Student: How does a small protein grip a surface where exposed aromatic rings lie among charged and polar side chains? It has to cover the rings without stranding the charges. That is the problem posed by this DUF4178 domain-containing protein from Chloroflexota, and I have a 66-residue minibinder to start from.

Target: MVTQADLDTVSGLVVSLVGKRVWNVRLGIGNFVTMEFGQQLTPDRFGQSYGEWYLWLCGCEWRIDQIDQVLIAGEDSRERLKAAVQILEGRTLLAVSLYSPAIDATFEFEGGLFLRLFAVDTVEIESWKLFTPEDKVLVVGPGSKWYYARSDIPRDET

Starting binder: MIRKPLVKEKLRTSAGTYEAEVFEENGFYIVKFKDENGEEKTIEIAKTDYISPLRAIAKAVEELED

The predicted pose of the binder on its target:
């Protein structure tokens, strides 16, 4: 069960993203999507760039709407996904809305763009993650579960 | 005996489910992927003071699909 206190806590974490530009929007294997927000950290020795905030979409269903149109969804063909996810690149995040009981999320970007996340697993598969400047990760899912913890320690197997 | 990974994740995607394990060696995160057919692939991500083993998985996925 996700309480109002849970929603308030998670909202407090994600509110820091509001006003930041998204960059380095990438499509991985299948419909795995990642993106960076905020300041660029010092590149690694191979020149790879990292944001202070990093959104990880793997395990949920997602779609991108523009105003009253559905533009693209996570189950669309690879070709359509590659063409479409870049529409978010460089946009300012205007708002984040979170919904009980699964902490589904809507990210509103400038230009009337909405990235909507919907949880689809109640037992095993996590829905989405957000890495923060505090070397922590917010993990949402499965079901109504969530946690916010150090991202550099081994995963608990319990 | 068998090394314990720093992190282990299951990645369910529209292209299938992958298991990822991360090890550390010689200034790299070593990210090992196994697909549903048992095929394995290894990607190395340069270790920094600010990138966690878990985050290295997502970075490695970017390099897995050129």
């Amino acid at each position: 069960m996700v309480t109002q206190a849970d929603l308030d806590t998670v909202s407090g974490l994600v509110v820091s993203l509001v006003g930041k530009r998204v960059w380095n929007v990438r499509l991985g294997i299948g419909n795995f999507v990642t993106m960076e927000f905020g300041q660029q950290l010092t590149p690694d020795r191979f020149g790879q760039s990292y944001g202070e905030w990093y959104l990880w979409l793997c395990g949920c269903e997602w779609r991108i709407d523009q105003i009253d149109q559905v533009l693209i969804a996570g189950e669309d063909s690879r070709e359509r996904l590659k063409a479409a996810v870049q529409i978010l690149e460089g946009r300012t995040l205007l708002a984040v809305s979170l919904y009980s009981p699964a902490i589904d999320a809507t990210f509103e970007f400038e230009g009337g763009l909405f990235l909507r996340l919907f949880a689809v697993d109640t037992v095993e598969i996590e829905s989405w993650k957000l890495f923060t400047p505090e070397d922590k990760v917010l993990v949402v899912g499965p079901g109504s579960k969530w946690y916010y913890a150090r991202s550099d320690i081994p995963r608990d197997e319990t | 005996m068998i090394r314990k990974p720093l992190v282990k994740e299951k990645l369910r995607t529209s292209a299938g489910t992958y298991e990822a394990e991360v090890f550390e060696e010689n200034g790299f995160y070593i990210v090992k992927f196994k697909d549903e057919n048992g095929e394995e692939k290894t990607i190395e991500i340069a270790k920094t003071d600010y990138i966690s083993p878990l985050r290295a998985i997502a970075k490695a996925v970017e390099e897995l699909e050129d």

Tutor: The binder meets it with a helix, an edge strand and nearby loops. All structures and outcomes here come from comparing computed models, not from measurement. Each candidate is judged against the parent, the best design so far.

Student: Take proline 53 to asparagine. This helix proline only grazes target Ser151 and Asp152. Is the variant predicted to be the better binder?

Tutor: No, it is predicted to be far worse, and the model cannot place it reliably on the target. Such faint contacts don't explain that. Proline may instead set the shape of the backbone where the helix begins. The starting design remains the parent.

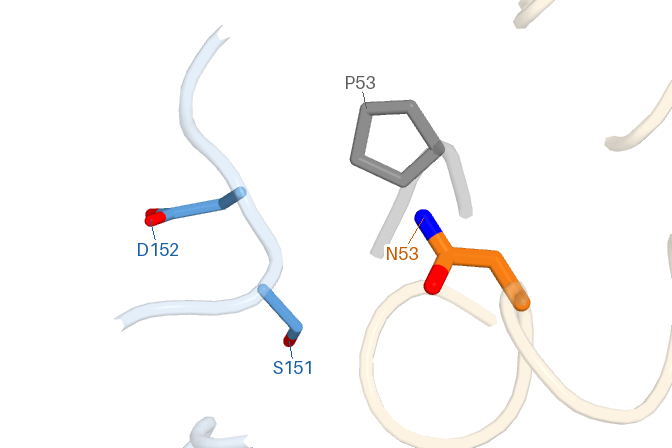
Proline 53 to asparagine, overlaid on the parent's pose near target Ser151 and Asp152, with the old side chain gray, the new one orange and target residues blue. These views use one predicted model apiece and draw its polar contacts as dashes; only those that persist from model to model count as bonds in the text.

Student: Should I prioritize glutamate 63 to phenylalanine together with glutamate 65 to aspartate? Glu63, in the helix, brushes target Gln48, and Glu65, just beyond it, brushes target Ile29.

Tutor: Yes, predicted binding rises, and this becomes the parent. Phe63 rests against target Gln48, while Asp65 still only skims Ile29. Binder Ala58 also gains contact with target Phe131. A ring may cover the glutamine better than a carboxylate does, but the edits arrive together, so neither can claim the gain.

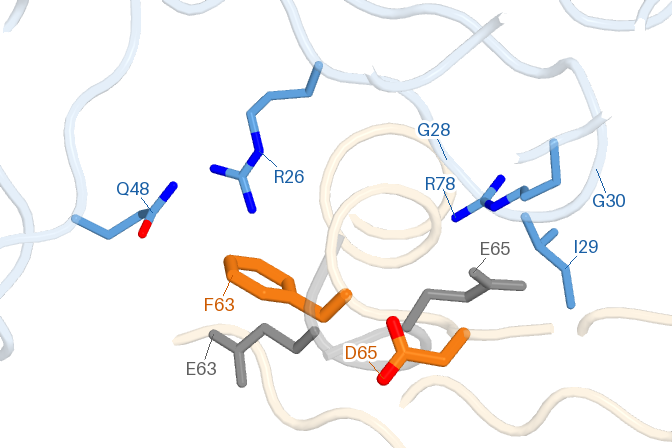
Glutamate 63 to phenylalanine and glutamate 65 to aspartate, with target Gln48, Ile29 and Arg78.

Student: In the helix, Leu54 lies against target Phe131 and Ser151, and Phe63 against target Gln48. With leucine 54 to arginine and phenylalanine 63 to methionine, would predicted binding remain the same?

Tutor: Yes, about the same, so the parent stays. Arg54 keeps both neighbors, reaches target Val137 and hydrogen bonds to Tyr147, but brings its positive charge near target Arg155. Met63 largely lets go of Gln48. Gains and losses may cancel.

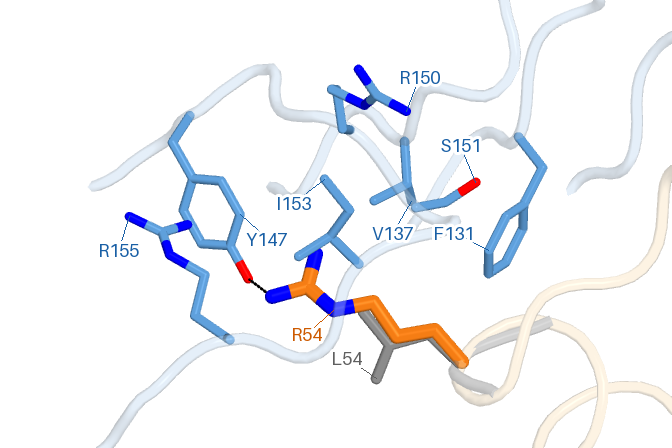
Leucine 54 to arginine, with target Phe131, Val137, Tyr147, Ser151 and Arg155.

Student: What about glutamate 62 to asparagine? This helix glutamate forms a salt bridge with target Arg26 and hydrogen bonds to Thr34 and Tyr54, and sits near target Glu36. Is the variant predicted to bind better?

Tutor: Yes, predicted better, and it is the new parent. Asn62 keeps both hydrogen bonds and still touches Arg26, while binder Val61 gains a backbone hydrogen bond with target Ile29. The neutral amide gives up the salt bridge but ends the repulsion from Glu36, which seems to be a good trade.

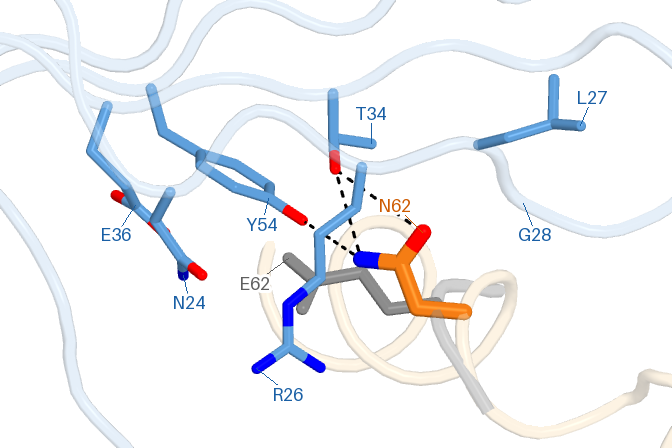
Glutamate 62 to asparagine, with target Arg26, Thr34, Glu36 and Tyr54.

Student: Arg55, in the helix, pairs with target Glu36, hydrogen bonds to the Gly51 backbone and leans on Tyr54 and Phe131. Should I prioritize arginine 55 to histidine?

Tutor: There is no particular reason to, as predicted binding is essentially unchanged. His55 loses both polar links but sits against target Tyr50, Tyr54 and Phe131. Binder Lys59 takes over the salt bridge with Glu36, which may compensate. Arg55 stays.

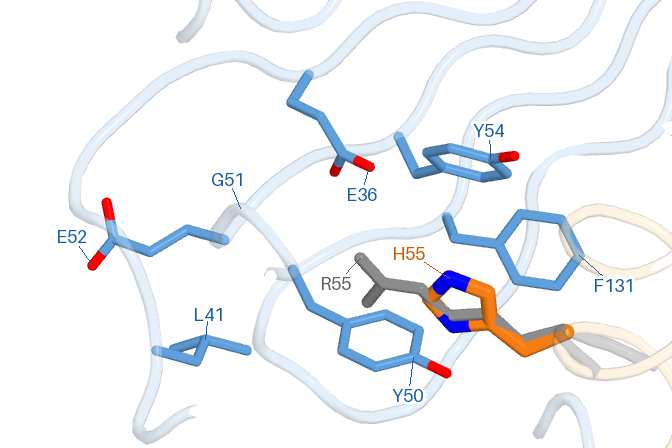
Arginine 55 to histidine, with target Glu36, Tyr50, Gly51, Tyr54 and Phe131.

Student: Suppose I combine lysine 59 to arginine with aspartate 65 to glutamate. Lys59, in the helix, touches target Tyr50 and hydrogen bonds to the Ser49 backbone. In this parent, Asp65 pairs with target Arg78. Would predicted binding hold level?

Tutor: Yes, it would, and neither edit is kept. Arg59 adds a salt bridge with target Glu36 and a hydrogen bond to Tyr54, but approaches the like charge of Arg26. Glu65 loses the Arg78 pairing.

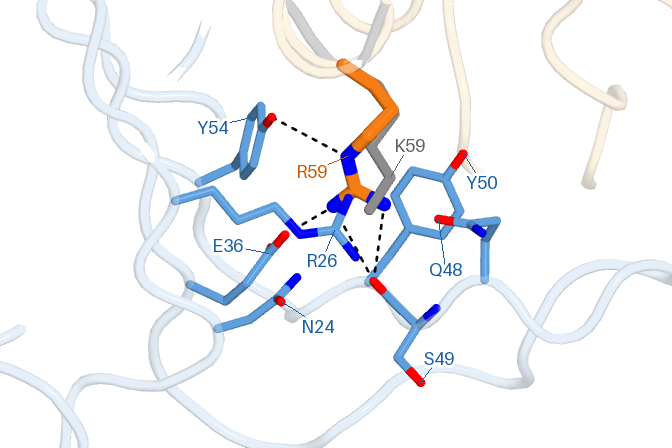
Lysine 59 to arginine, with target Arg26, Glu36, Ser49, Tyr50 and Tyr54.

Student: And lysine 59 to arginine alone, at that same spot by target Ser49 and Tyr50? Is it predicted to be better?

Tutor: No, predicted comparable, so Lys59 stays. The arginine again reaches target Glu36 and Tyr54, and now Gln48 too. Repulsion from target Arg26 may offset those bonds. More contacts need not make a better design.

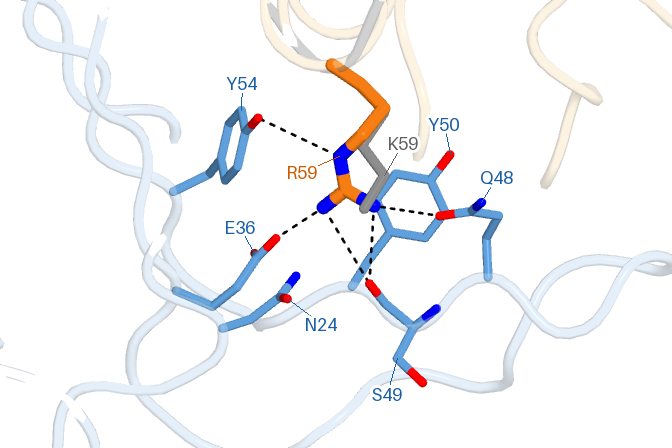
Lysine 59 to arginine, with target Glu36, Gln48, Ser49, Tyr50 and Tyr54.

Student: Ala58, in mid-helix, nestles among target Tyr54, Trp56 and Phe131. Should I prioritize alanine 58 to glycine?

Tutor: No, deprioritize it, because predicted binding falls sharply. Gly58 keeps a backbone hydrogen bond to Tyr54 but loses the packing against all three rings. Binder Leu11 and Thr13 lose contacts too. The methyl group probably fills an aromatic hollow, and glycine also tends to loosen a helix.

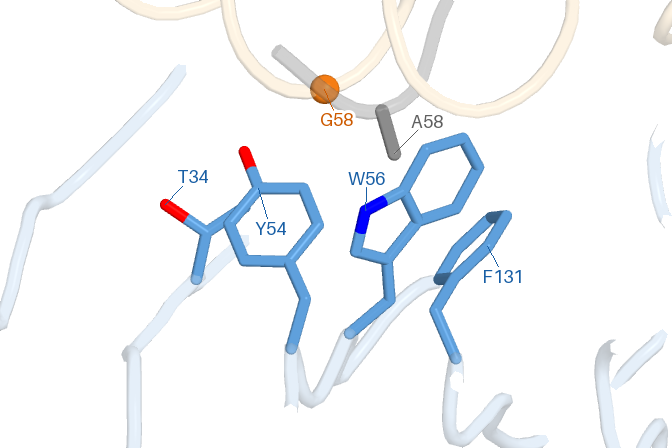
Alanine 58 to glycine, with target Tyr54, Trp56 and Phe131.

Student: Now pair valine 7 to isoleucine with alanine 58 to glycine. Val7, on the first strand, grazes target Arg155, and Ala58 touches those three rings. Would predicted binding remain the same as the parent's?

Tutor: No, it would decrease, though less steeply than with glycine alone. Ile7 settles against target Arg155, which may soften the loss, but Gly58 again fails to pack against the rings. The parent stands.

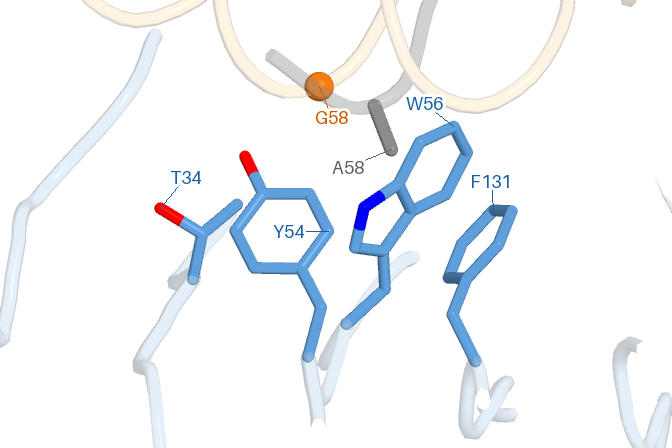
Alanine 58 to glycine in the paired candidate, with target Tyr54, Trp56 and Phe131.

Student: Ile51, in the loop before the helix, contacts target Tyr50. Is isoleucine 51 to valine predicted to give a better binder?

Tutor: No, a comparable one, and the edit is left out. Val51 touches the same ring, so isoleucine's extra carbon appears dispensable.

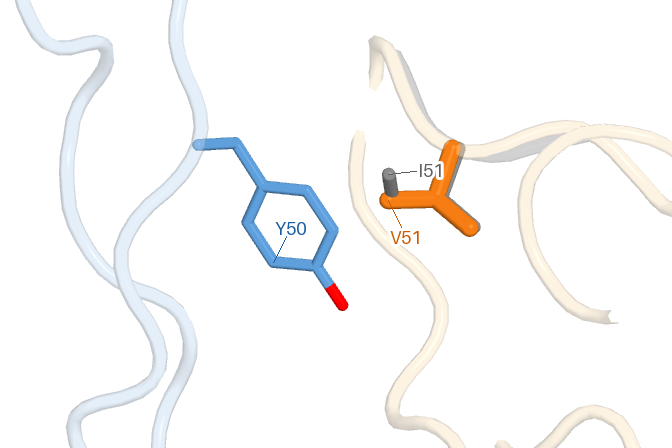
Isoleucine 51 to valine, with target Tyr50.

Student: Should I prioritize asparagine 26 to glutamine? That loop residue makes only glancing contact with target Arg45.

Tutor: Nothing argues for it, since predicted binding hardly moves. Gln26 has no lasting contact with the target, so this position probably lies outside the working interface. Asn26 stays.

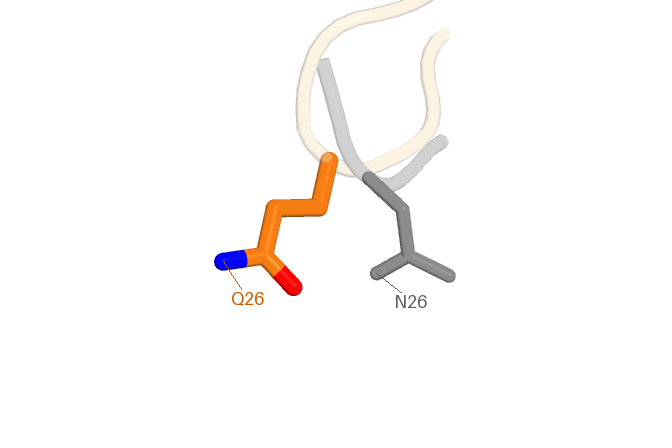
Asparagine 26 to glutamine, with no target residue near enough to draw.

Student: Ile51 and Lys59 both touch target Tyr50, and Lys59 also bonds to the target's Ser49 backbone. With isoleucine 51 to valine and lysine 59 to arginine together, would predicted binding stay put?

Tutor: Yes, and so does the parent. Val51 holds its contact, and Arg59 again pairs with target Glu36 while nearing Arg26. Two edits that are neutral apart are neutral together here.

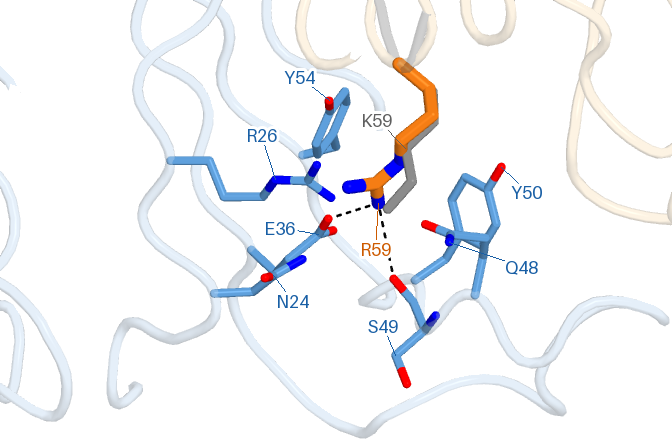
Lysine 59 to arginine, with target Arg26, Glu36, Ser49, Tyr50 and Tyr54.

Student: Consider tyrosine 50 to histidine with aspartate 65 to glutamate. The binder's Tyr50, in a loop, lies against target Leu41, Thr42 and Tyr50 and hydrogen bonds to the Thr42 backbone. Asp65 pairs with target Arg78. Is this predicted to bind better?

Tutor: No, about equally, so neither edit carries forward. His50 keeps only Leu41 from that set and adds a hydrogen bond to target Asp135. Glu65 loses Arg78, though binder Asp66 now touches it. The new contacts may compensate, or the old ones may matter little.

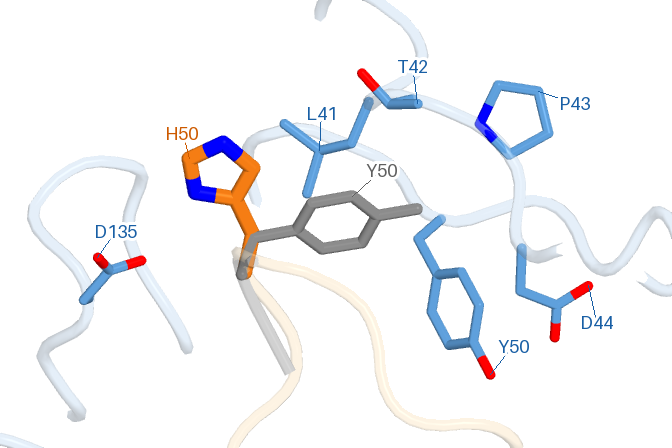
Tyrosine 50 to histidine, with target Leu41, Thr42, Tyr50 and Asp135.

Student: Lys47, also in a loop, just reaches target Arg45. Does lysine 47 to arginine deserve priority?

Tutor: Not particularly, as predicted binding is unchanged. Arg47 finds no regular partner on the target and carries the same charge, so little difference is to be expected. Lys47 stays.

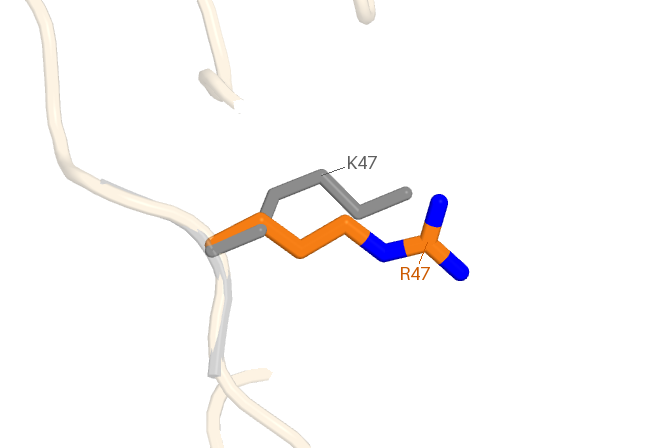
Lysine 47 to arginine, with no target residue within drawing range.

Student: If valine 7 to isoleucine and lysine 59 to arginine were the only differences, would predicted binding remain the same? Val7 skims target Arg155, and Lys59 meets target Ser49 and Tyr50.

Tutor: Yes, it would, and the parent is retained. Ile7 now rests on target Pro154, and Arg59 again has both Glu36 and Arg26 nearby. Binder Glu9 loses its salt bridge with target Lys129. Isoleucine at position 7 evidently offers no general benefit.

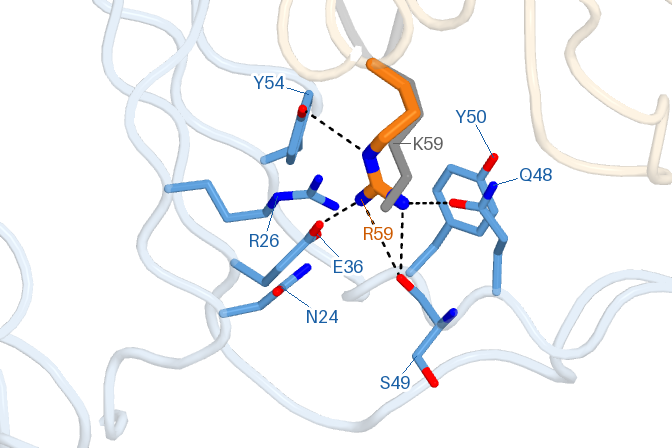
Lysine 59 to arginine in this pairing, with target Arg26, Glu36, Ser49, Tyr50 and Tyr54.

Student: What of tyrosine 50 to serine, replacing the ring that contacts target Leu41, Thr42 and Tyr50? Is that predicted to be the better binder?

Tutor: No, predicted comparable, and it is not adopted. Ser50 only brushes target Leu41 and Asp135. Taken with the histidine result, this suggests that the tyrosine contributes little despite its contacts.

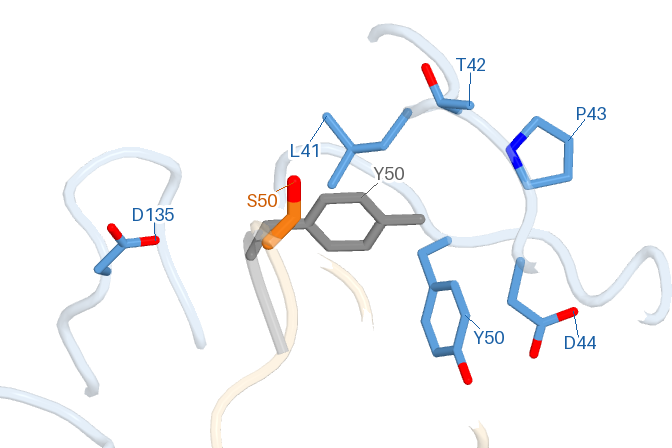
Tyrosine 50 to serine, with target Leu41, Thr42, Tyr50 and Asp135.

Student: Which design comes out best overall?

Tutor: The one carrying glutamate 62 to asparagine, glutamate 63 to phenylalanine and glutamate 65 to aspartate. It is predicted to bind better than the start, with a confidently modelled interface.

Final binder: MIRKPLVKEKLRTSAGTYEAEVFEENGFYIVKFKDENGEEKTIEIAKTDYISPLRAIAKAVNFLDD

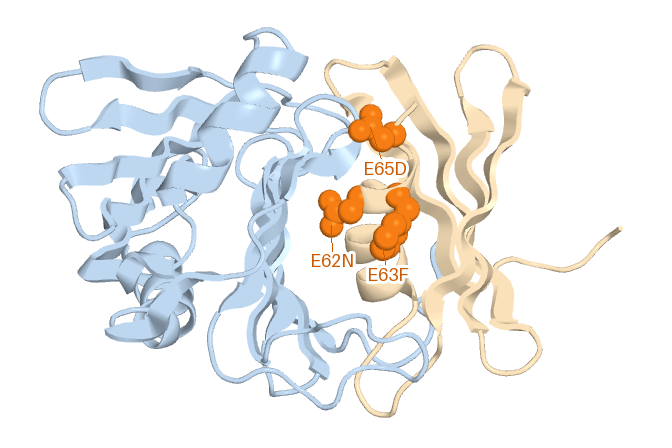
The whole final complex, with the target pale blue, the binder pale orange and side chains that differ from the start as orange spheres.

Student: So what does this target want from a binder?

Tutor: The predictions favor a helix seated on the target's aromatic patch, with Ala58 tucked among target Tyr54, Trp56 and Phe131, and Pro53 near the helix's start. At binder position 62, they favor neutral asparagine, which hydrogen bonds to target Thr34 and Tyr54 without setting an acid beside Glu36. Phe63 and Asp65 are supported only as a pair.

Binder Ile57 and Val61 add nonpolar cover on target Trp56, and binder residues 9 to 14 supply salt bridges, packing and hydrogen bonds, though no candidate tests these. Binder positions 26, 47, 50, 51, 55 and 59 tolerate the replacements tried, without predicted gain. The models argue against glycine at 58, asparagine at 53 and a return to glutamate at 62.